# A nanobody against a DUF3263 domain-containing protein

The target was a DUF3263 domain-containing protein from Actinomycetes.

Target sequence: MLSAQDRAALDLEARFWHFAGTKEMAIRRELGESPIRHYQRVVRLLGDPEAIAYAPMTCARLRAVLERRQRRVA

Starting nanobody, numbered sequentially along the chain: DVQLVESGGGVVQPGGSLRLSCVASGYLVNLLAVGWYRQAPGKEREKVAHILRSGSTGYADSAKGRFTISRDESKNTVYLQMNSLRPEDTAAYYCRAVNVFSPDDYWGQGTLVTVSS

The two are predicted to dock like this:
């Protein structure tokens, strides 16, 4: 079951962010948690069927970005 | 600020073993994809092994069957176990970390491995 914090994290990720620094300031201000804790939450949510059902396009986009960035070491 | 520190390099005889460590600070290793690379004098840097955030691993052909990459999240460390070392494994070994939530790339300072009789 998705918590309110889980939904808020996905809603924040659904917004367009030009710069990582600006997004990380918003994470602290709006979600009240560190960027690292937020990213741990997001990674957990990408494997959670309820999160995928809640925000299917956001989860799909985030999965694609993570895979693309990881390819730099593969 | 993410920093990577390699250690464990040294001089060994052919057939010997070494275990390299890459300790990350300033970020959690389970949010990173990590690769080991090496560069011998006069050659291009080449990938040796990688471990993705999921734990999935891959190896260059030259390392398969001899090297094993692993991750210990409790120590925020990635290891490269190198067995059956050969003179052609002589190189500076570097770890590289890729942050999956930003375009940032990080390299360690390197650790020297010398395989000679």
């Amino acid at each position: 079951m998705l918590s309110a914090q889980d939904r808020a994290a996905l809603d924040l990720e659904a917004r367009f962010w030009h710069f990582a620094g600006t997004k990380e300031m918003a994470i602290r201000r709006e979600l009240g948690e560190s960027p690292i804790r937020h990213y741990q939450r997001v990674v957990r949510l990408l494997g959670d069927p309820e999160a995928i059902a809640y925000a299917p396009m956001t989860c799909a986009r985030l999965r694609a970005v993570l895979e693309r960035r990881q390819r730099r070491v593969a | 600020d993410v920093q990577l520190v390699e250690s464990g390099g040294g001089v060994v005889q052919p057939g010997g073993s070494l275990r390299l460590s890459c300790v990350a600070s300033g970020y959690l290793v389970n949010l990173l994809a990590v690769g080991w690379y090496r560069q011998a004098p006069g050659k291009e840097r080449e990938k040796v092994a990688h471990i993705l955030r999921s734990g999935s691993t891959g190896y260059a052909d030259s390392a398969k069957g001899r090297f094993t990459i692993s991750r210990d999240e409790s120590k925020n460390t990635v290891y490269l176990q190198m067995n059956s070392l050969r003179p052609e494994d002589t190189a500076a070994y570097y770890c590289r970390a890729v942050n999956v939530f930003s375009p940032d790339d990080y390299w360690g300072q390197g650790t020297l491995v010398t395989v000679s009789s």

All structures and binding effects described here were predicted by computation, and none was measured.

## CDR2 and the target's helices

Once Arg53→Tyr was introduced, binding was expected to increase relative to the starting design. The binder's arginine had rested against target Val43, with a backbone hydrogen bond to target Gln70. Tyrosine kept both and added side-chain contact with target Leu66 and Gln70, although binder Val100 lost touch with Gln70. An aromatic ring plausibly covered this partly nonpolar surface better than a flexible, charged chain. This candidate became the parent.

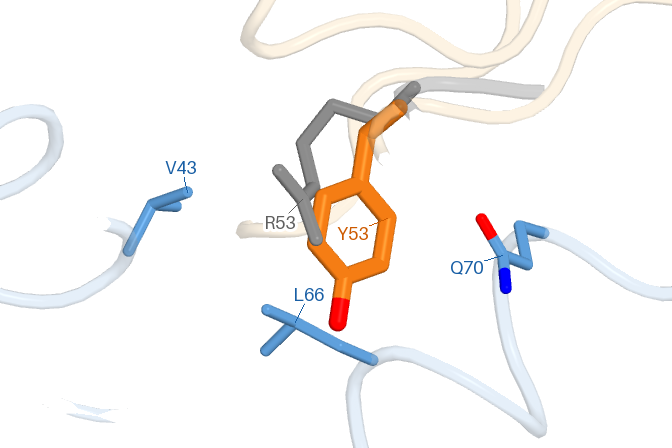
Arg53→Tyr, with the old side chain in gray, the new one in orange, and target Val43, Leu66 and Gln70 in blue. Only one of the repeated predictions is pictured each time, with dashes for its possible hydrogen bonds; the text follows the consensus of the predictions, so the two can differ.

With Ser54→Asp/Ser56→Arg, the binder was predicted to bind better. Neither serine had made steady contact with the target, and nor did the new Asp54, but Arg56 formed a salt bridge with target Glu67. That charge pair was the likelier source of the gain, though this candidate alone could not separate the substitutions. Both were carried forward.

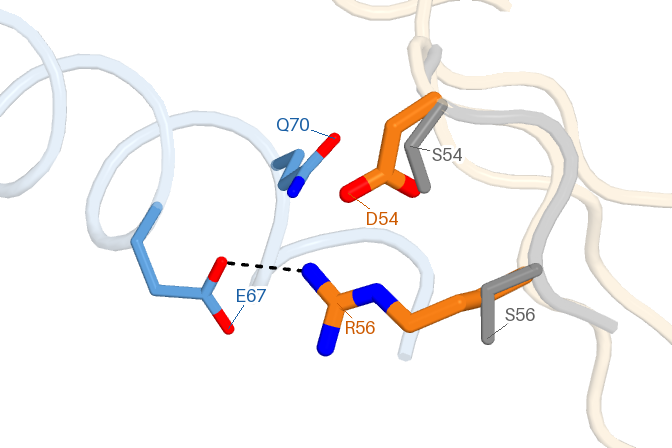
Ser54→Asp/Ser56→Arg near target Glu67 and Gln70.

## The CDR3 tip and the CDR2 surface

Grafting Phe101→Glu onto the parent greatly loosened its predicted grip. The binder's phenylalanine had nestled among target Tyr39, Val42, Val43 and Leu66, its backbone hydrogen-bonded to target Arg69. Glutamate retained only the Tyr39 contact and sat near the like charge of target Glu24. New contacts around target residues 72–74 did not compensate, presumably because a hydrophobic patch had been uncovered and a repulsion introduced. Phe101 stayed.

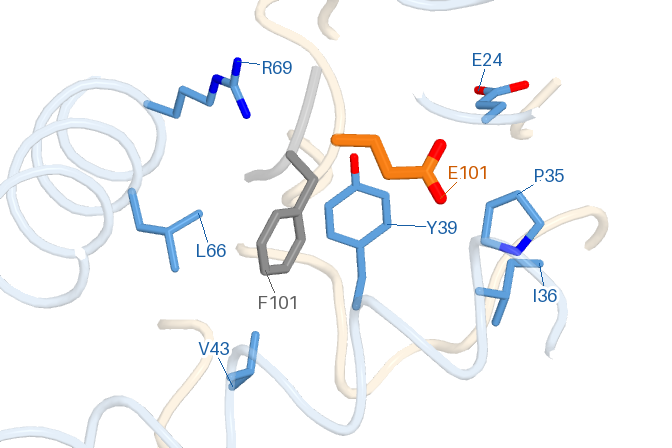
Phe101→Glu among target Glu24, Tyr39, Val43, Leu66 and Arg69.

With Arg56→Asn present, the modelled hold on the target loosened. The shorter, neutral asparagine lost the salt bridge to target Glu67 and found no steady partner. Since Asp54 was still in place, this supported Arg56 as a contributor in its own right, and the arginine was retained.

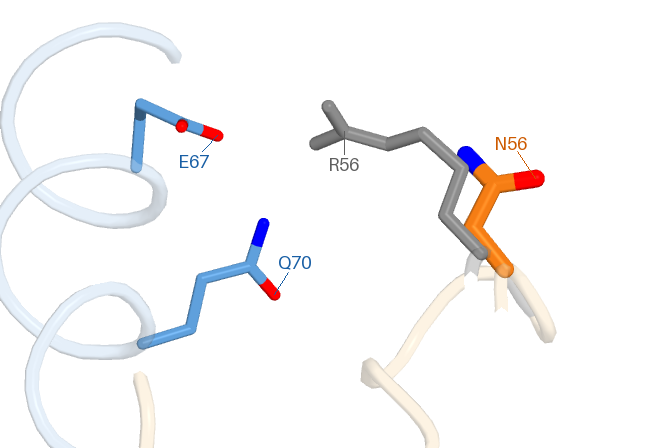
Arg56→Asn beside target Glu67 and Gln70.

The Tyr53→Trp variant was predicted to lose affinity. Tryptophan preserved the contacts with target Val43 and Leu66 and the backbone hydrogen bond to target Gln70, but no longer lay against Gln70. Arginine had lacked that contact too, suggesting that tyrosine's shape mattered more than bulk. The parent kept Tyr53.

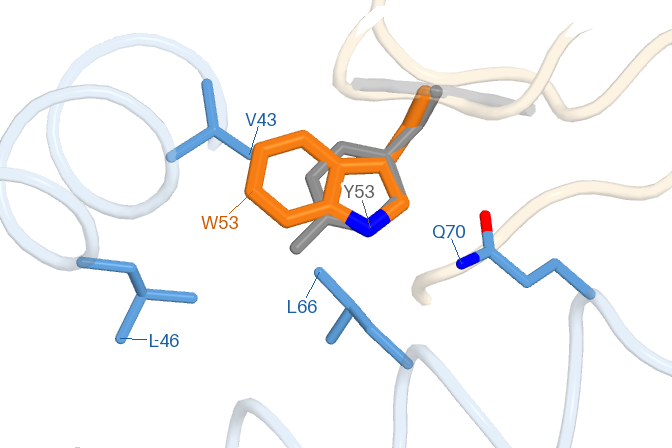
Tyr53→Trp with target Val43, Leu46, Leu66 and Gln70.

Leu52→Phe probably left the binder binding more tightly, according to the predictions. Leucine had touched only target Gln70, whereas phenylalanine extended across Gln70, Arg71 and Val73. Binder Ala33 now met target Val73, framework Tyr37 hydrogen-bonded to the Val73 backbone, and binder Val100 regained target Gln70. The broader ring appeared to seat the target's C-terminal stretch more snugly, and this candidate became the parent.

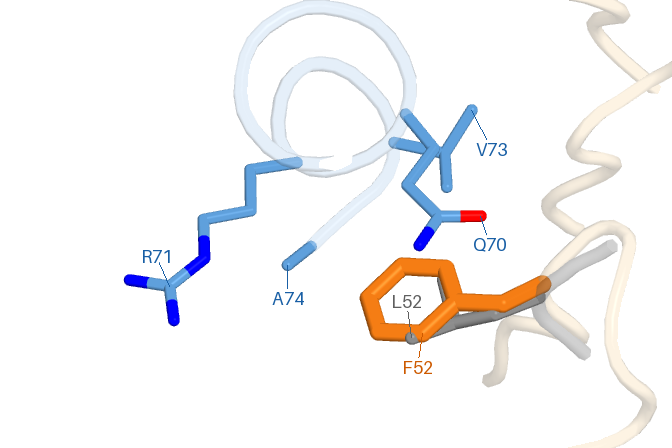
Leu52→Phe alongside target Gln70, Arg71, Val73 and Ala74.

## Paired positions across the loops

Once Leu31→His/Val100→Leu was made, binding was expected to fall far below the parent's. At binder position 31, histidine kept target Gln40 but exchanged Tyr39 for Val43. Binder Leu100 still touched target Leu66 and Gln70, yet both it and Phe101 lost their backbone hydrogen bonds to target Arg69.

Binder Ser102 bonded to Arg69 instead, Phe101 reached target Leu46 and Leu62, and binder Leu28 left target Ile36. The loops seemed to have shifted into a poorer arrangement, for which neither substitution could be blamed alone. Both were discarded.

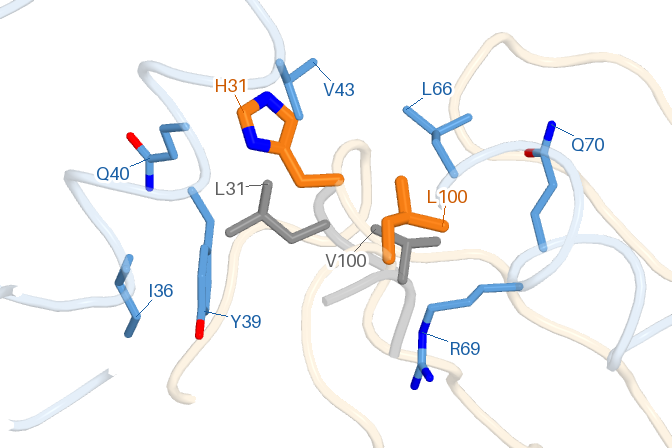
Leu31→His/Val100→Leu with target Tyr39, Gln40, Val43, Leu66, Arg69 and Gln70.

With Phe52→Pro/Tyr53→Gln, the binder was predicted to bind far worse. Proline held only target Gln70, giving up Arg71 and Val73. Glutamine kept target Val43 and the backbone bond to Gln70, but lost the ring's contacts with Leu66 and Gln70. The Arg56 salt bridge also broke, and binder Ala33 parted from target Val73. Removing both rings probably stripped CDR2 of much of its contact surface, and proline may have distorted the loop. The parent was unchanged.

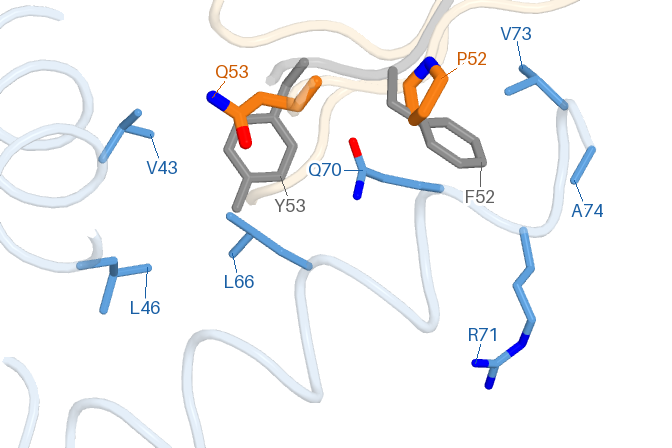
Phe52→Pro/Tyr53→Gln facing target Val43, Leu66, Gln70, Arg71 and Val73.

Grafting Tyr27→Lys/Phe101→Ile onto the parent severely weakened its computed grip. Binder Tyr27 had leaned on target Ile36, and Phe101 had covered the patch around target Val42 and Val43. The variant could not be placed reliably on the target, so there were no new contacts to interpret and no way to divide the loss between the substitutions. Neither was kept.

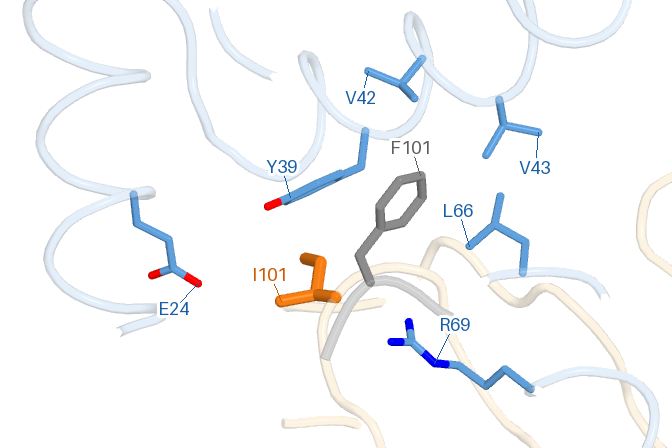
Phe101→Ile with target Tyr39, Val42, Val43, Leu66 and Arg69.

With Tyr27→Lys/Asp104→Val present, the predicted hold loosened drastically. Binder Asp104 had only grazed target Arg72, and again no trustworthy binding arrangement emerged. The shared Tyr27→Lys came under suspicion, since a charged chain would be a poor partner for target Ile36, but it was never tested alone. This pair was also set aside.

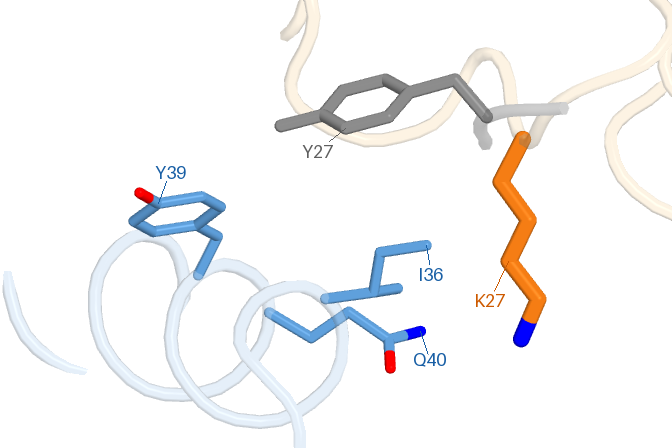
Tyr27→Lys, laid onto the parent's pose, near target Ile36, Tyr39 and Gln40.

## CDR3 and the edges of the interface

The Pro103→Thr variant was predicted to keep roughly the parent's affinity. Threonine preserved the backbone hydrogen bond to target Arg72, and binder Ser102 gained one to target Arg69. An interaction made through the main chain apparently did not require proline's ring. With no clear advantage to the substitution, Pro103 remained.

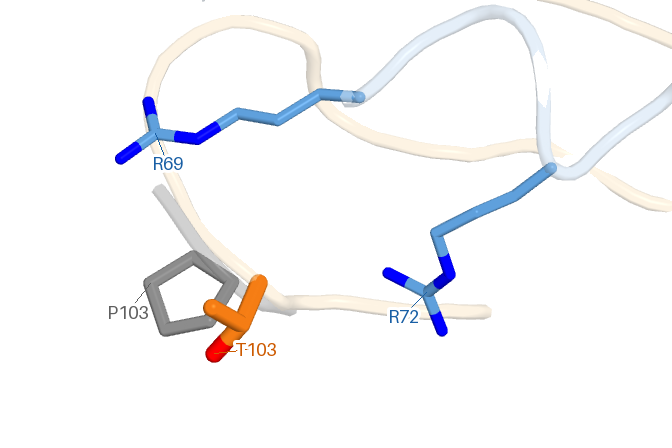
Pro103→Thr near target Arg69 and Arg72.

In the model, Phe101→Met/Ser102→Thr probably left the binder binding about as tightly. Methionine kept target Tyr39, Val42 and Val43 and the backbone bond to Arg69, but missed Leu66. Where serine had only brushed target Ala20 and Arg69, threonine met Tyr39 and hydrogen-bonded to Arg69 through its backbone.

Binder Val98 also reached target Arg69, while Val100 lost target Gln70 and Pro103 lost its bond to target Arg72. Gains and losses may have cancelled, so methionine alone was not shown to equal phenylalanine. The parent stood.

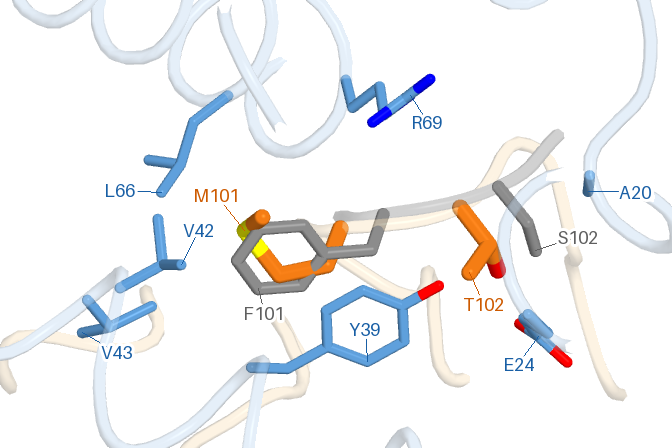
Phe101→Met/Ser102→Thr with target Ala20, Tyr39, Val42, Val43, Leu66 and Arg69.

Once Asp54→Leu was introduced, binding was expected to stay about level with the parent's. Aspartate had skimmed target Gln70, and leucine merely skimmed target Val43. Such tolerance of very different side chains suggested a peripheral position, and further favored Arg56 as the source of the earlier paired gain. Asp54 stayed.

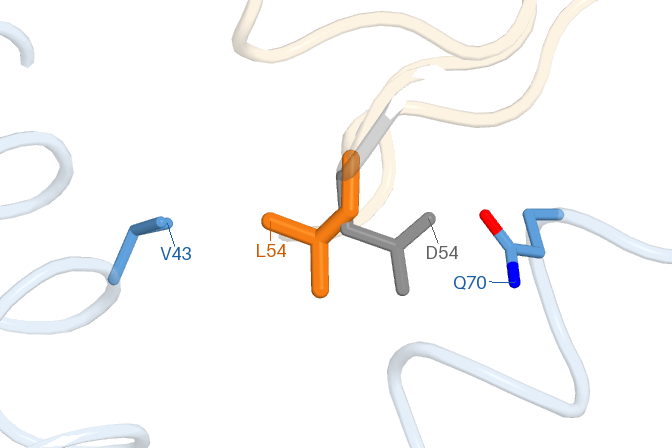
Asp54→Leu near target Val43 and Gln70.

## Around the target's C-terminal helix

With Ala33→His, the binder was predicted to bind much worse. Alanine had fitted against target Gln70 and Val73. Histidine kept these, reached target Arg69 and hydrogen-bonded to the target backbone at Leu66 and Gln70, while binder Arg56, Val98 and Asn99 also gained contacts.

However, binder Tyr53 lost both its hydrogen bond and its ring contact with target Gln70, and Phe52 lost target Arg71. The larger side chain seemed to wedge the target away from the CDR2 rings, a cost the added contacts did not repay. Ala33 was retained.

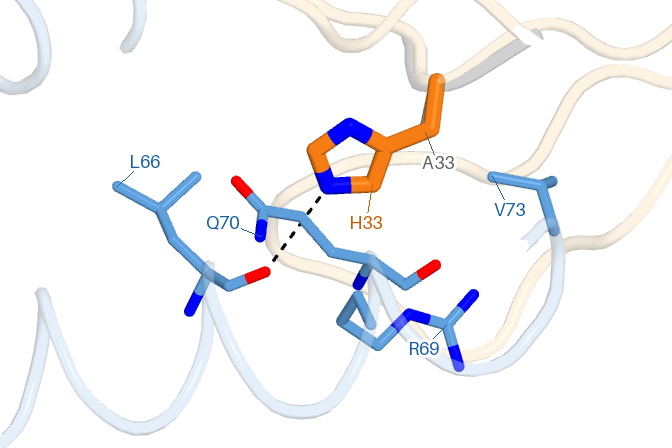
Ala33→His against target Leu66, Arg69, Gln70 and Val73.

Grafting Val98→Asp onto the parent sharply loosened its predicted grip. Aspartate kept valine's contacts with target Arg72 and Val73 and added a salt bridge to Arg72. Yet binder Asp105 lost its own salt bridge to that arginine, and binder Arg96 lost its hydrogen bond to the Arg72 backbone. The new charge pair thus replaced an existing one, probably at the price of partly burying a carboxylate beside nonpolar Val73. It was not adopted.

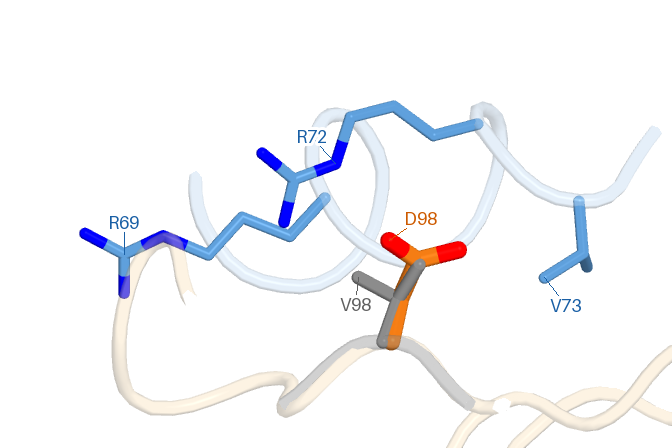
Val98→Asp beside target Arg69, Arg72 and Val73.

With Phe101→Leu present, the computed hold became far looser. Leucine kept target Tyr39, Val42 and Val43 and the backbone bond to Arg69, but fell short of Leu66. Binder Val98 gained target Arg69, while Val100 lost target Gln70 and Pro103 lost its bond to target Arg72.

All of this had also happened in the tolerated Met101/Thr102 candidate. Here, though, Val100 additionally lost its backbone bond to Arg69, and there was no Thr102 to add contacts, which may explain the difference. Hydrophobicity alone appeared insufficient, and Phe101 stayed.

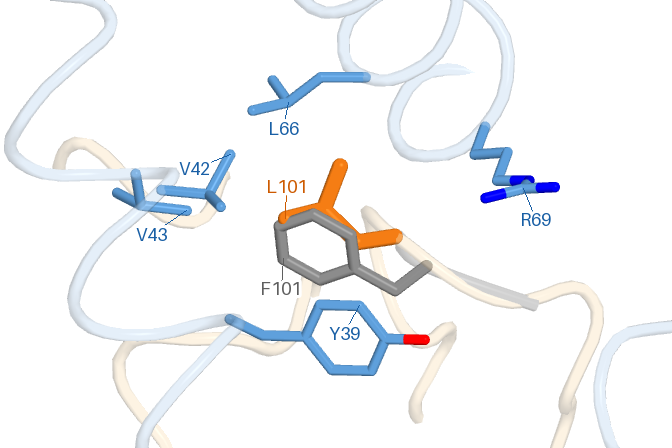
Phe101→Leu among target Tyr39, Val42, Val43, Leu66 and Arg69.

The Ser102→Asn variant was expected to have about the parent's affinity. Like serine, asparagine made only glancing contact with target Ala20 and Arg69, and it also grazed target Glu24. Binder Pro103 lost its backbone bond to target Arg72 at no evident cost, suggesting that this bond was dispensable. Ser102 remained.

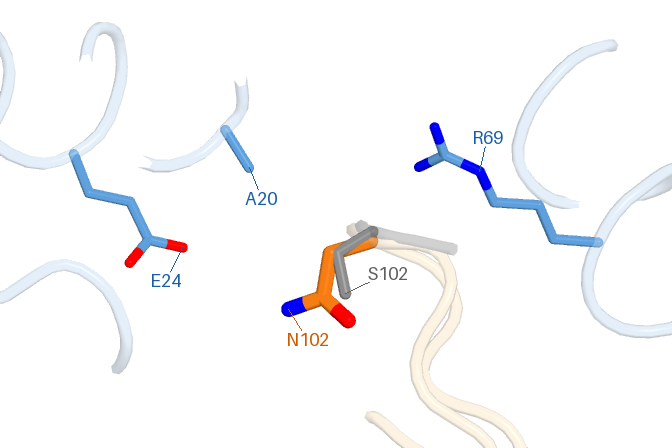
Ser102→Asn near target Ala20, Glu24 and Arg69.

Val98→Gly probably left the binder binding far less tightly, the predictions indicated. Valine had lain against target Arg72 and Val73, whereas glycine scarcely reached Val73. Binder Phe52 also lost target Arg71, and Val100 lost target Gln70. Taken with the aspartate result, this suggested that position 98 needed nonpolar bulk to support the surrounding contacts. Val98 was kept.

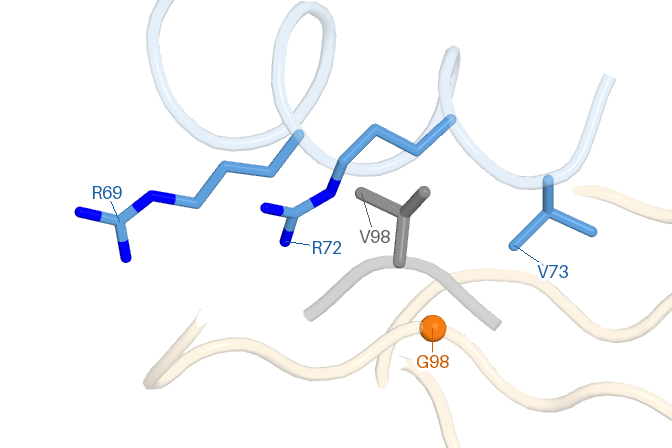
Val98→Gly with target Arg69, Arg72 and Val73.

## The whole interface

The best design carried Leu52→Phe/Arg53→Tyr/Ser54→Asp/Ser56→Arg, all in CDR2. It was predicted to bind far better than the starting nanobody, with moderate confidence in the modelled interface.

Final sequence: DVQLVESGGGVVQPGGSLRLSCVASGYLVNLLAVGWYRQAPGKEREKVAHIFYDGRTGYADSAKGRFTISRDESKNTVYLQMNSLRPEDTAAYYCRAVNVFSPDDYWGQGTLVTVSS

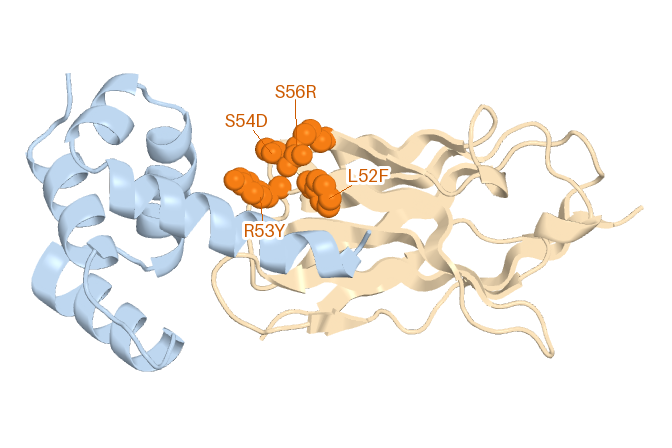
The whole final complex, with the target in pale blue, the binder in pale orange and the side chains that differ from the start as orange spheres.

The predictions favored a binder that covered the target's hydrophobic patch at Tyr39, Val42, Val43 and Leu66 while cradling its C-terminal stretch. Phenylalanine suited binder position 101, with backbone hydrogen bonds from positions 100 and 101 to target Arg69. In CDR2, the preference was for phenylalanine at 52 against target Gln70, Arg71 and Val73, tyrosine at 53 across Val43, Leu66 and Gln70, and a long, positive side chain at 56 for Glu67.

Binder position 33 was best left small, and 98 nonpolar, with Arg96 and Asp105 engaging target Arg72. The case for keeping binder Tyr27, Leu31 and Val100 rested only on paired substitutions. Positions 54, 102 and 103 tolerated the changes tried.

The predictions argued against glutamate or a lone leucine substitution at 101, tryptophan at 53, aspartate or glycine at 98, and histidine at 33. Above all, they disfavored new hydrogen bonds or salt bridges that came at the expense of an established fit.